Scientist: The target is a VOC domain-containing protein from Actinomycetota, with this sequence: MDVPPPSRTATVHGMDDYPRLLHTVLDTPEVRRLAEFYRQLLGLQYRPGDEPPAEGNDDADWLVLTDAQGDRTLAFQEVDRLERTTWPRPDVPMQMHLDLTVPDRDALETQHRRALDLGAELLLDRTDDPDEPLYVYADPAGHPFCIFVA

Our starting design is a 69-residue minibinder: SLKMYRIEFVGYVLEMEMTDADLAAIERQIIRAKRRAEEQGLEGNPEAFRAFVRARVMKVVRRIEREQQ

How does it sit?

Colleague: Two helices lie against a largely acidic target loop and nearby strands. From the first, binder Arg28 touches target Pro53 and Asn57, Gln29 hydrogen-bonds to Asp61, and Arg32 and Arg35 form salt bridges with Asp58 and Asp50. Binder Arg36 meets Trp62 and Gln77, while Glu39 pairs with Arg47. From the second, binder Arg56, Lys59 and Arg63 pair with target carboxylates. All structures and binding outcomes here are computed, not measured.

Scientist: How do A25L and E39R affect recognition of the target?

Colleague: Predicted recognition suffers badly, and no reliable pose emerges. Binder Ala25 only grazes target Asn57 and Asp59, so leucine may crowd them, while Arg39 would turn the attraction to target Arg47 into repulsion.

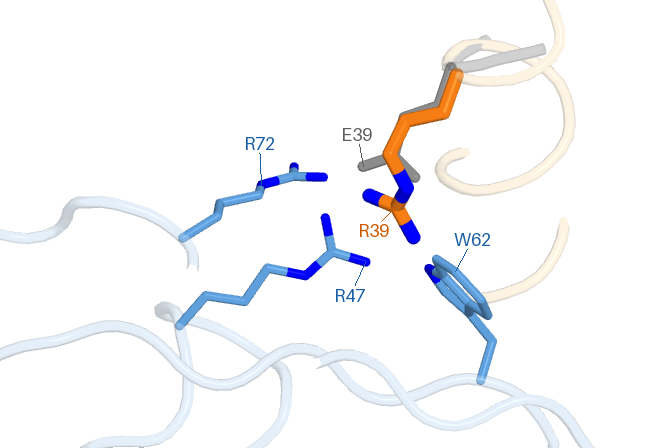
E39R overlaid on the parent's pose near target Arg47, Trp62 and Arg72, with the old side chain gray, the new orange and target residues blue. In every panel, a dashed line is a polar contact in that particular model; the description keeps to bonds found in a majority of the models.

Scientist: Is the design with Q29Y and R63D worse at binding than the parent, our best so far?

Colleague: Yes, it is predicted to be far worse, with no dependable placement. Tyrosine may not reproduce binder Gln29's hydrogen bond to target Asp61, and aspartate would likely repel target Asp59, Arg63's partner.

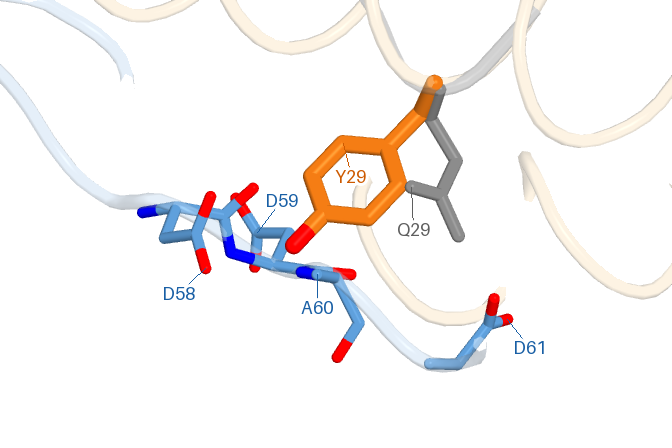
Q29Y overlaid on the parent's pose beside target Asp58, Asp59 and Asp61.

Scientist: If we make R35Y and K59N, do we lose affinity?

Colleague: Yes, predicted affinity falls sharply and the pose becomes uncertain. Both mutations remove positive charges: binder Arg35 pairs with target Asp50, and Lys59 with Glu78 and Asp80. Neutral replacements cannot form those salt bridges.

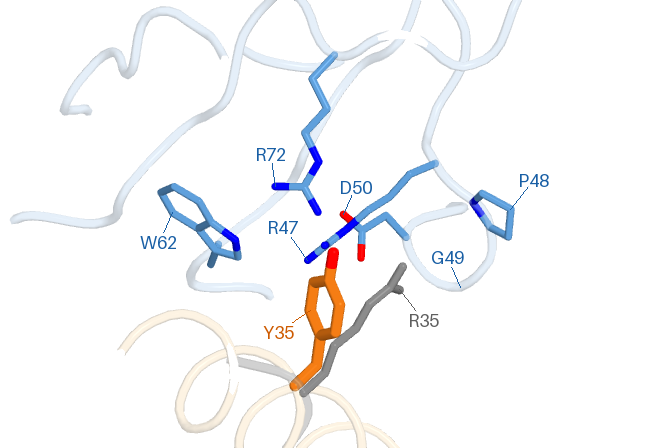
R35Y overlaid on the parent's pose near target Arg47, Pro48 and Asp50.

Scientist: Would R28K, R32Q and R36F leave binding unaffected?

Colleague: No, modelled binding drops steeply, without a convincing pose. Lysine keeps binder Arg28's charge but may miss the target's Asn57 backbone. Glutamine gives up the Asp58 salt bridge, and phenylalanine cannot hydrogen-bond to Gln77. Any of these could matter.

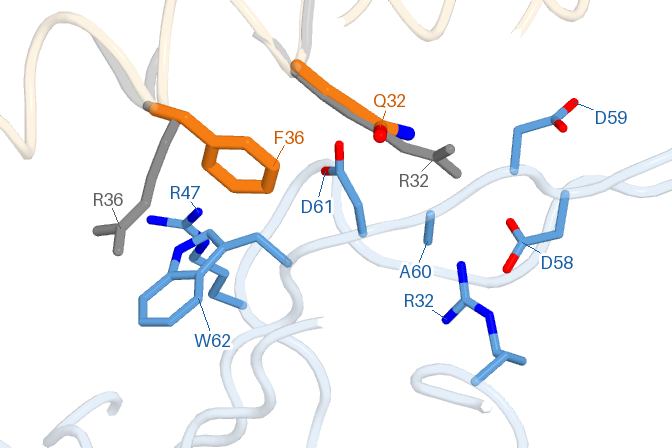
R32Q and R36F overlaid on the parent's pose near target Asp58, Ala60 and Trp62.

Scientist: Are R36Q, R63S and E67D neutral for binding?

Colleague: No, they are predicted to be very detrimental, leaving the docking unresolved. Serine lacks the length and charge binder Arg63 uses against target Asn57 and Asp59. Gln36 may cover Trp62 less well, while binder Glu67 has little contact to lose.

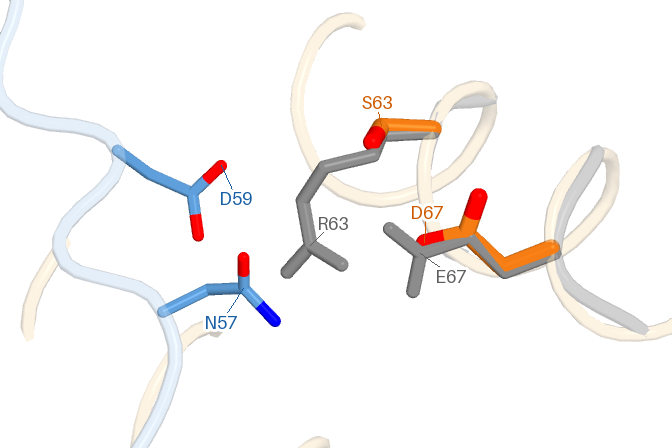
R63S and E67D overlaid on the parent's pose beside target Asn57 and Asp59.

Scientist: What do R35A and R63H do to recognition?

Colleague: It suffers greatly in the prediction, which settles on no pose. Alanine removes binder Arg35's reach to target Arg47, Pro48 and Asp50. Histidine, shorter and mostly uncharged, is probably a poor partner for target Asp59.

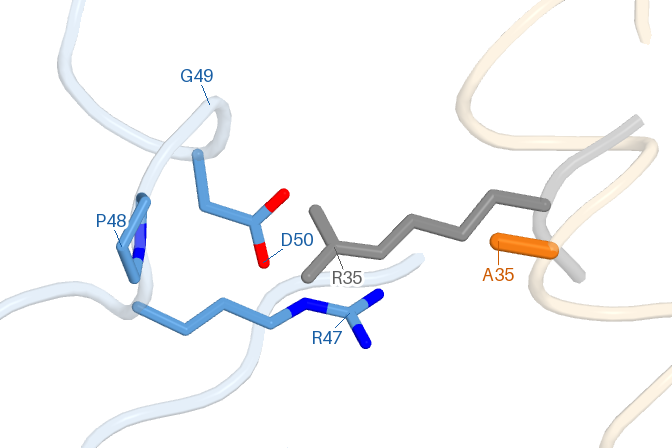
R35A beside target Arg47, Pro48, Gly49 and Asp50.

Scientist: Is the design with R32W, R36L and R63H worse than the parent?

Colleague: Yes, far worse by prediction, and its placement is unreliable. These binder arginines serve target Asp58, Gln77 and Asp59, respectively. Ring-shaped or greasy replacements presumably cannot make up for those polar interactions.

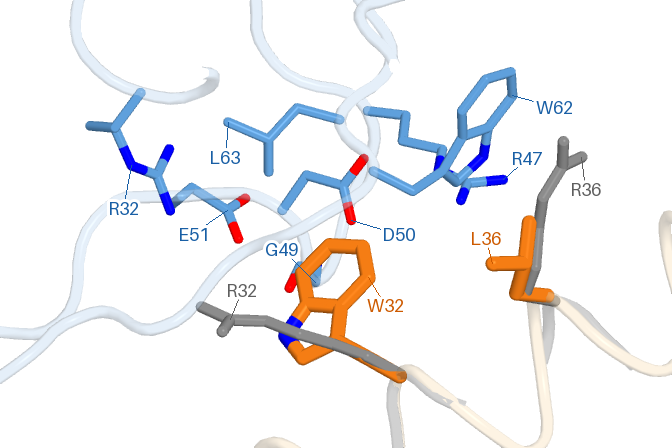
R32W and R36L overlaid on the parent's pose near target Arg32, Arg47 and Trp62.

Scientist: Do we lose affinity with V60K and R63T?

Colleague: Yes, expected affinity plunges, with no credible pose. Binder Val60 rests against target Asp59, and Arg63 pairs with it. Lysine offers a replacement charge, but perhaps from a spot too tight for it.

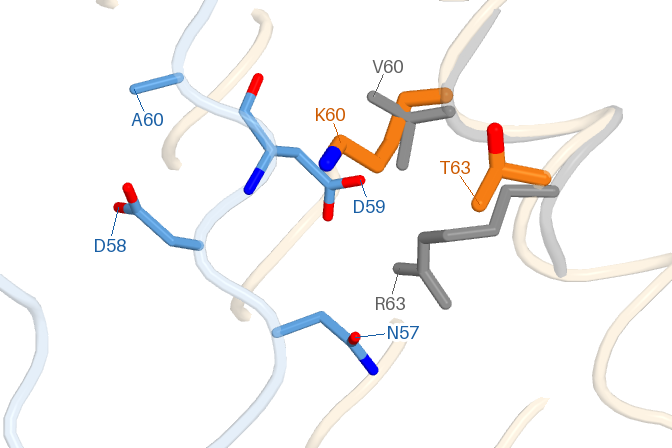
V60K and R63T overlaid on the parent's pose near target Asn57 and Asp59.

Scientist: Is it true that Q29L and E39L would leave binding unaffected?

Colleague: No, computed binding drops heavily and the pose is undefined. Leucine can supply neither binder Gln29's hydrogen bond to target Asp61 nor Glu39's salt bridge to target Arg47.

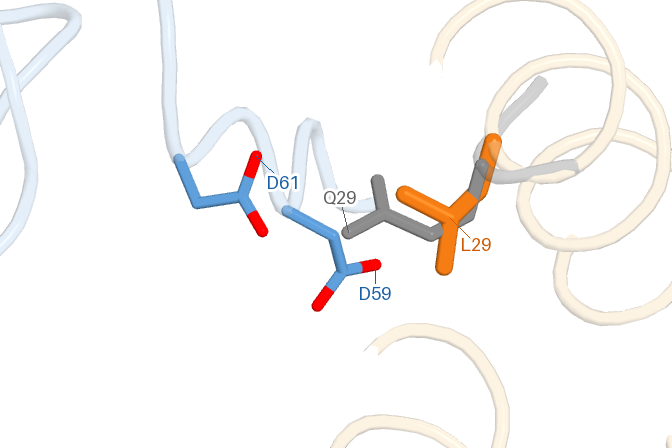
Q29L overlaid on the parent's pose beside target Asp59 and Asp61.

Scientist: Is combining A21L, R36H and E39D a neutral change?

Colleague: No, it's predicted to be beneficial, and this becomes the parent. Binder Leu21 gains packing against target Glu55. His36 stays against Trp62 but loses the Gln77 hydrogen bond. Asp39 keeps target Arg47, adds a salt bridge to Arg72, and both touches and hydrogen-bonds to Trp62. The shorter acid seems well suited, though the mutations share the credit.

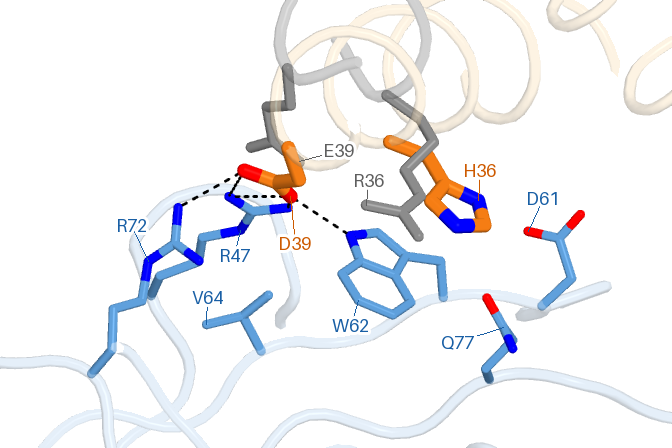
R36H and E39D near target Arg47, Trp62, Arg72 and Gln77.

Scientist: How does recognition respond to D39F and K59N?

Colleague: Predicted recognition suffers severely. Binder Phe39 lies against target His23, Val25 and Trp62 but gives up the salt bridges to Arg47 and Arg72. Asn59 loses its grip on the target, and binder Arg32 loses its Asp58 salt bridge. The added packing apparently cannot compensate.

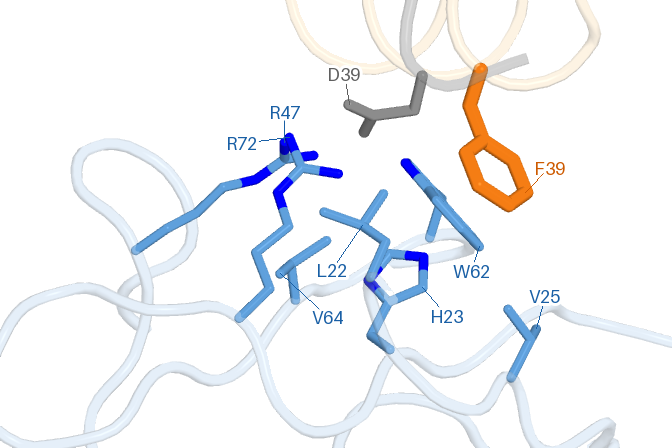
D39F among target His23, Val25, Arg47, Trp62 and Arg72.

Scientist: Is the design with R32E and H36N worse than the parent?

Colleague: Yes, it is modelled as much worse, with no trustworthy pose. Although binder Arg32 sits near the target's own Arg32, reversing its charge would confront target Asp58 with another acid. Asparagine also offers Trp62 less surface than histidine.

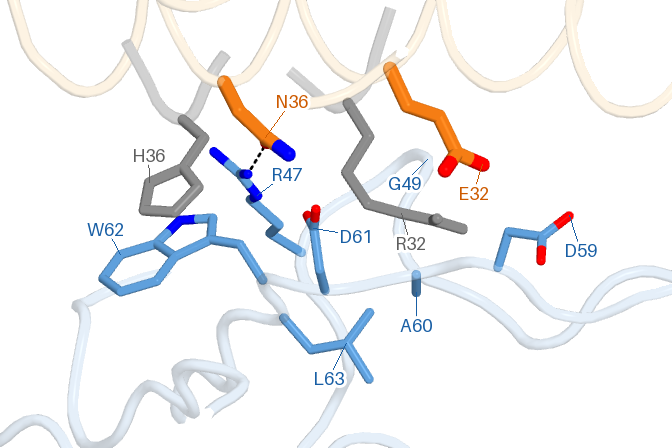
R32E and H36N near target Asp59, Asp61 and Trp62.

Scientist: If we make E27L and A55E, do we lose affinity?

Colleague: No, we gain predicted affinity, and both mutations enter the parent. Neither position steadily touches the target, before or after. Binder His36 and Gln40 gain hydrogen bonds to target Gln77, so the effect may be indirect.

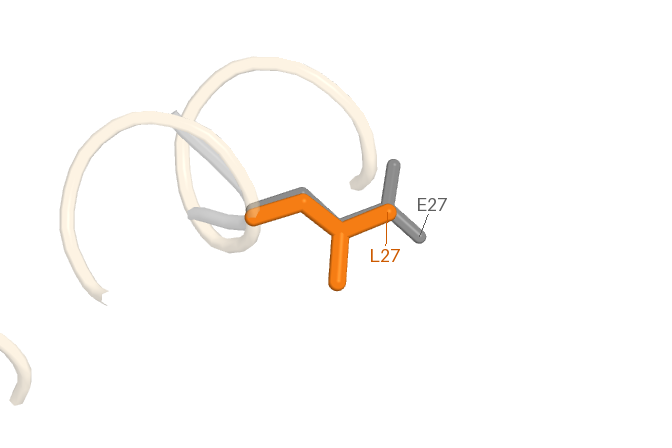
E27L, with no target residue close enough to draw.

Scientist: Would M16K, A24Q and E43S leave binding unaffected?

Colleague: No, binding is expected to drop. Binder positions 16 and 43 stay clear of the target, Gln24 just brushes target Glu55, and Leu21 adds contact with Gly56. The contacts don't explain the loss.

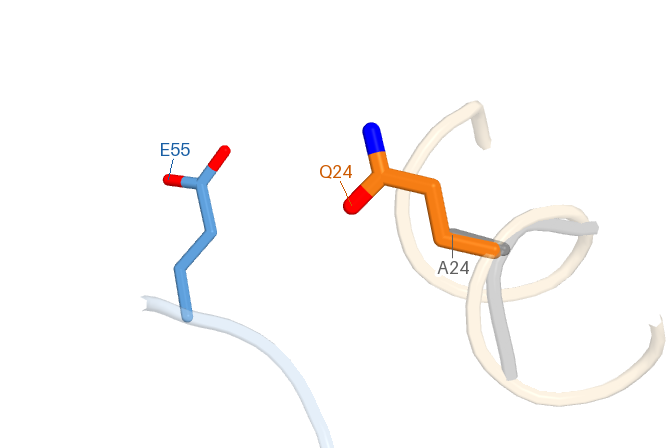
A24Q beside target Glu55.

Scientist: Are R35Q, H36V and D39E neutral together?

Colleague: No, the prediction is strongly detrimental, with no settled pose. Gln35 forfeits the salt bridge to target Asp50, and Val36 loses the ring against Trp62. Glutamate at binder position 39 is compatible with the starting pose, so I suspect the other mutations more.

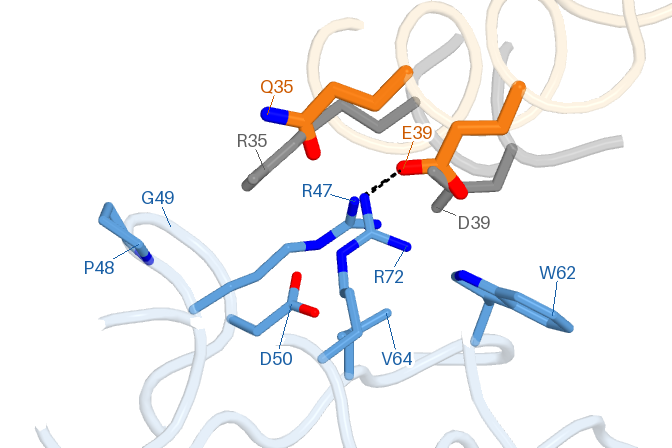
R35Q and D39E near target Arg47, Asp50, Trp62 and Arg72.

Scientist: What is the effect of I26V and A51E on recognition?

Colleague: Predicted recognition looks essentially the same, so the parent stays. Neither binder position makes lasting target contact with either side chain, which fits that result.

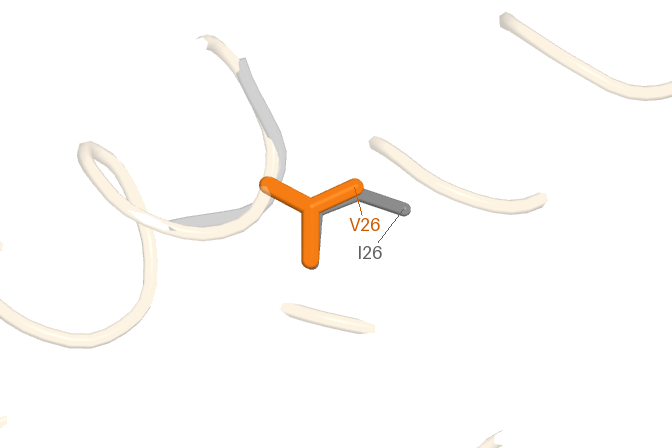
I26V, with no target residue within drawing range.

Scientist: Is the design with R32N, R35E and E67K worse than the parent?

Colleague: Yes, far worse in the model. Binder Asn32 hydrogen-bonds to the target's Trp62 backbone but abandons Asp58 through Asp61. Glu35 pairs with target Arg47 yet sits near the like-charged Asp50, and Lys67 loses a faint touch on Asn57. Serving the acidic loop seems to matter more than pairing with Arg47 from here.

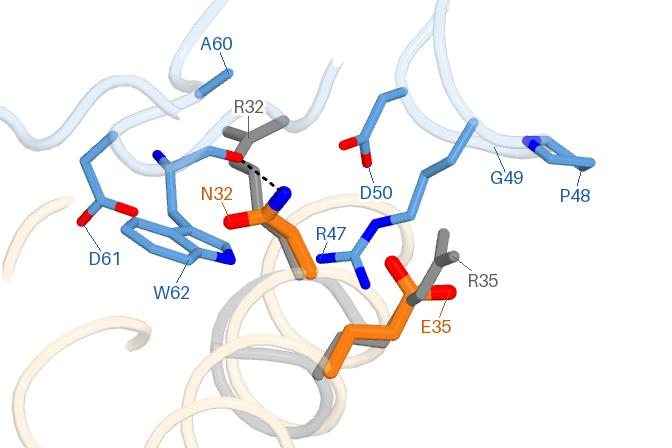
R32N and R35E near target Arg47, Asp50, Asp61 and Trp62.

Scientist: Do I26V and I31A cost us affinity?

Colleague: No, predicted affinity rises, and both are kept. Neither position steadily contacts the target. Binder Arg35 moves its backbone hydrogen bond from target Pro48 to Gly49 and packs there, while His36 and Gln40 release Gln77. Since I26V with A51E changes little, I31A may be responsible, perhaps by letting the helix settle, but no design tests it alone.

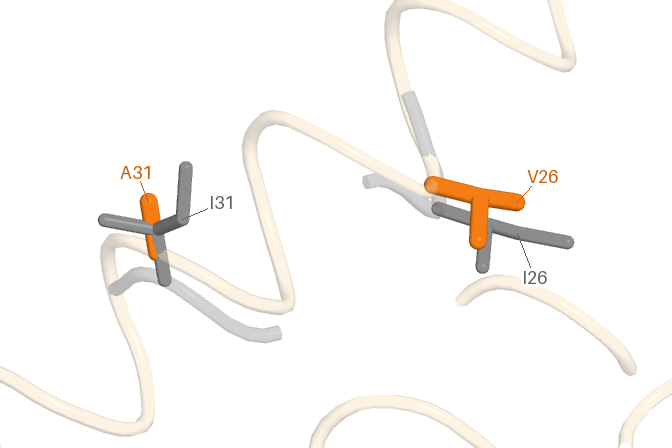
I26V and I31A, with no target residue near enough to show.

Scientist: Which design is best overall?

Colleague: That one, carrying A21L, I26V, E27L, I31A, R36H, E39D and A55E. It has a confidently modelled interface and is predicted to bind far better than the start. Its sequence is: SLKMYRIEFVGYVLEMEMTDLDLAAVLRQIARAKRHAEDQGLEGNPEAFRAFVRERVMKVVRRIEREQQ

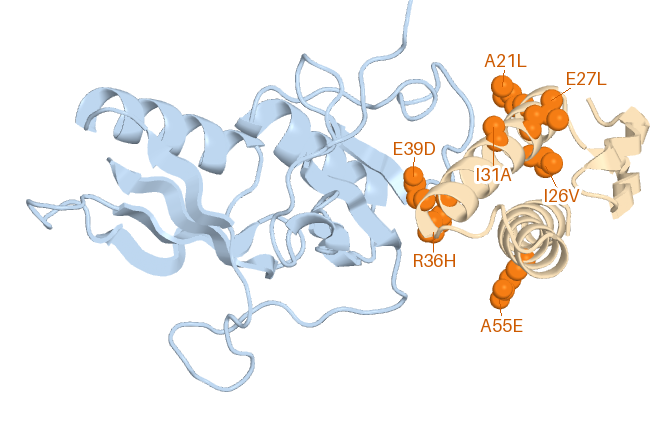
The final complex, with the target pale blue, the binder pale orange and side chains that differ from the start as orange spheres.

Scientist: So what does this target want from a binder?

Colleague: The predictions favor long, positive side chains facing its acidic loop: binder Arg32 for Asp58 and Asp61, Arg35 for Asp50, and Arg63 for Asp59, with Lys59 reaching Glu78 nearby. Binder Arg28 and Gln29 add hydrogen bonds to target Asn57 and Asp61, while Leu21 and Val60 pack against the loop. The target's Arg47, Trp62 and Arg72 patch suits a short acid at binder position 39, with histidine at 36 against the tryptophan.

They disfavor neutralizing or reversing the charges at binder positions 32, 35, 39, 59 and 63, or trading those salt bridges for hydrophobic bulk. Positions outside the interface are worth varying, though they can help or hurt. Because every design combines mutations, each single-residue preference remains an inference.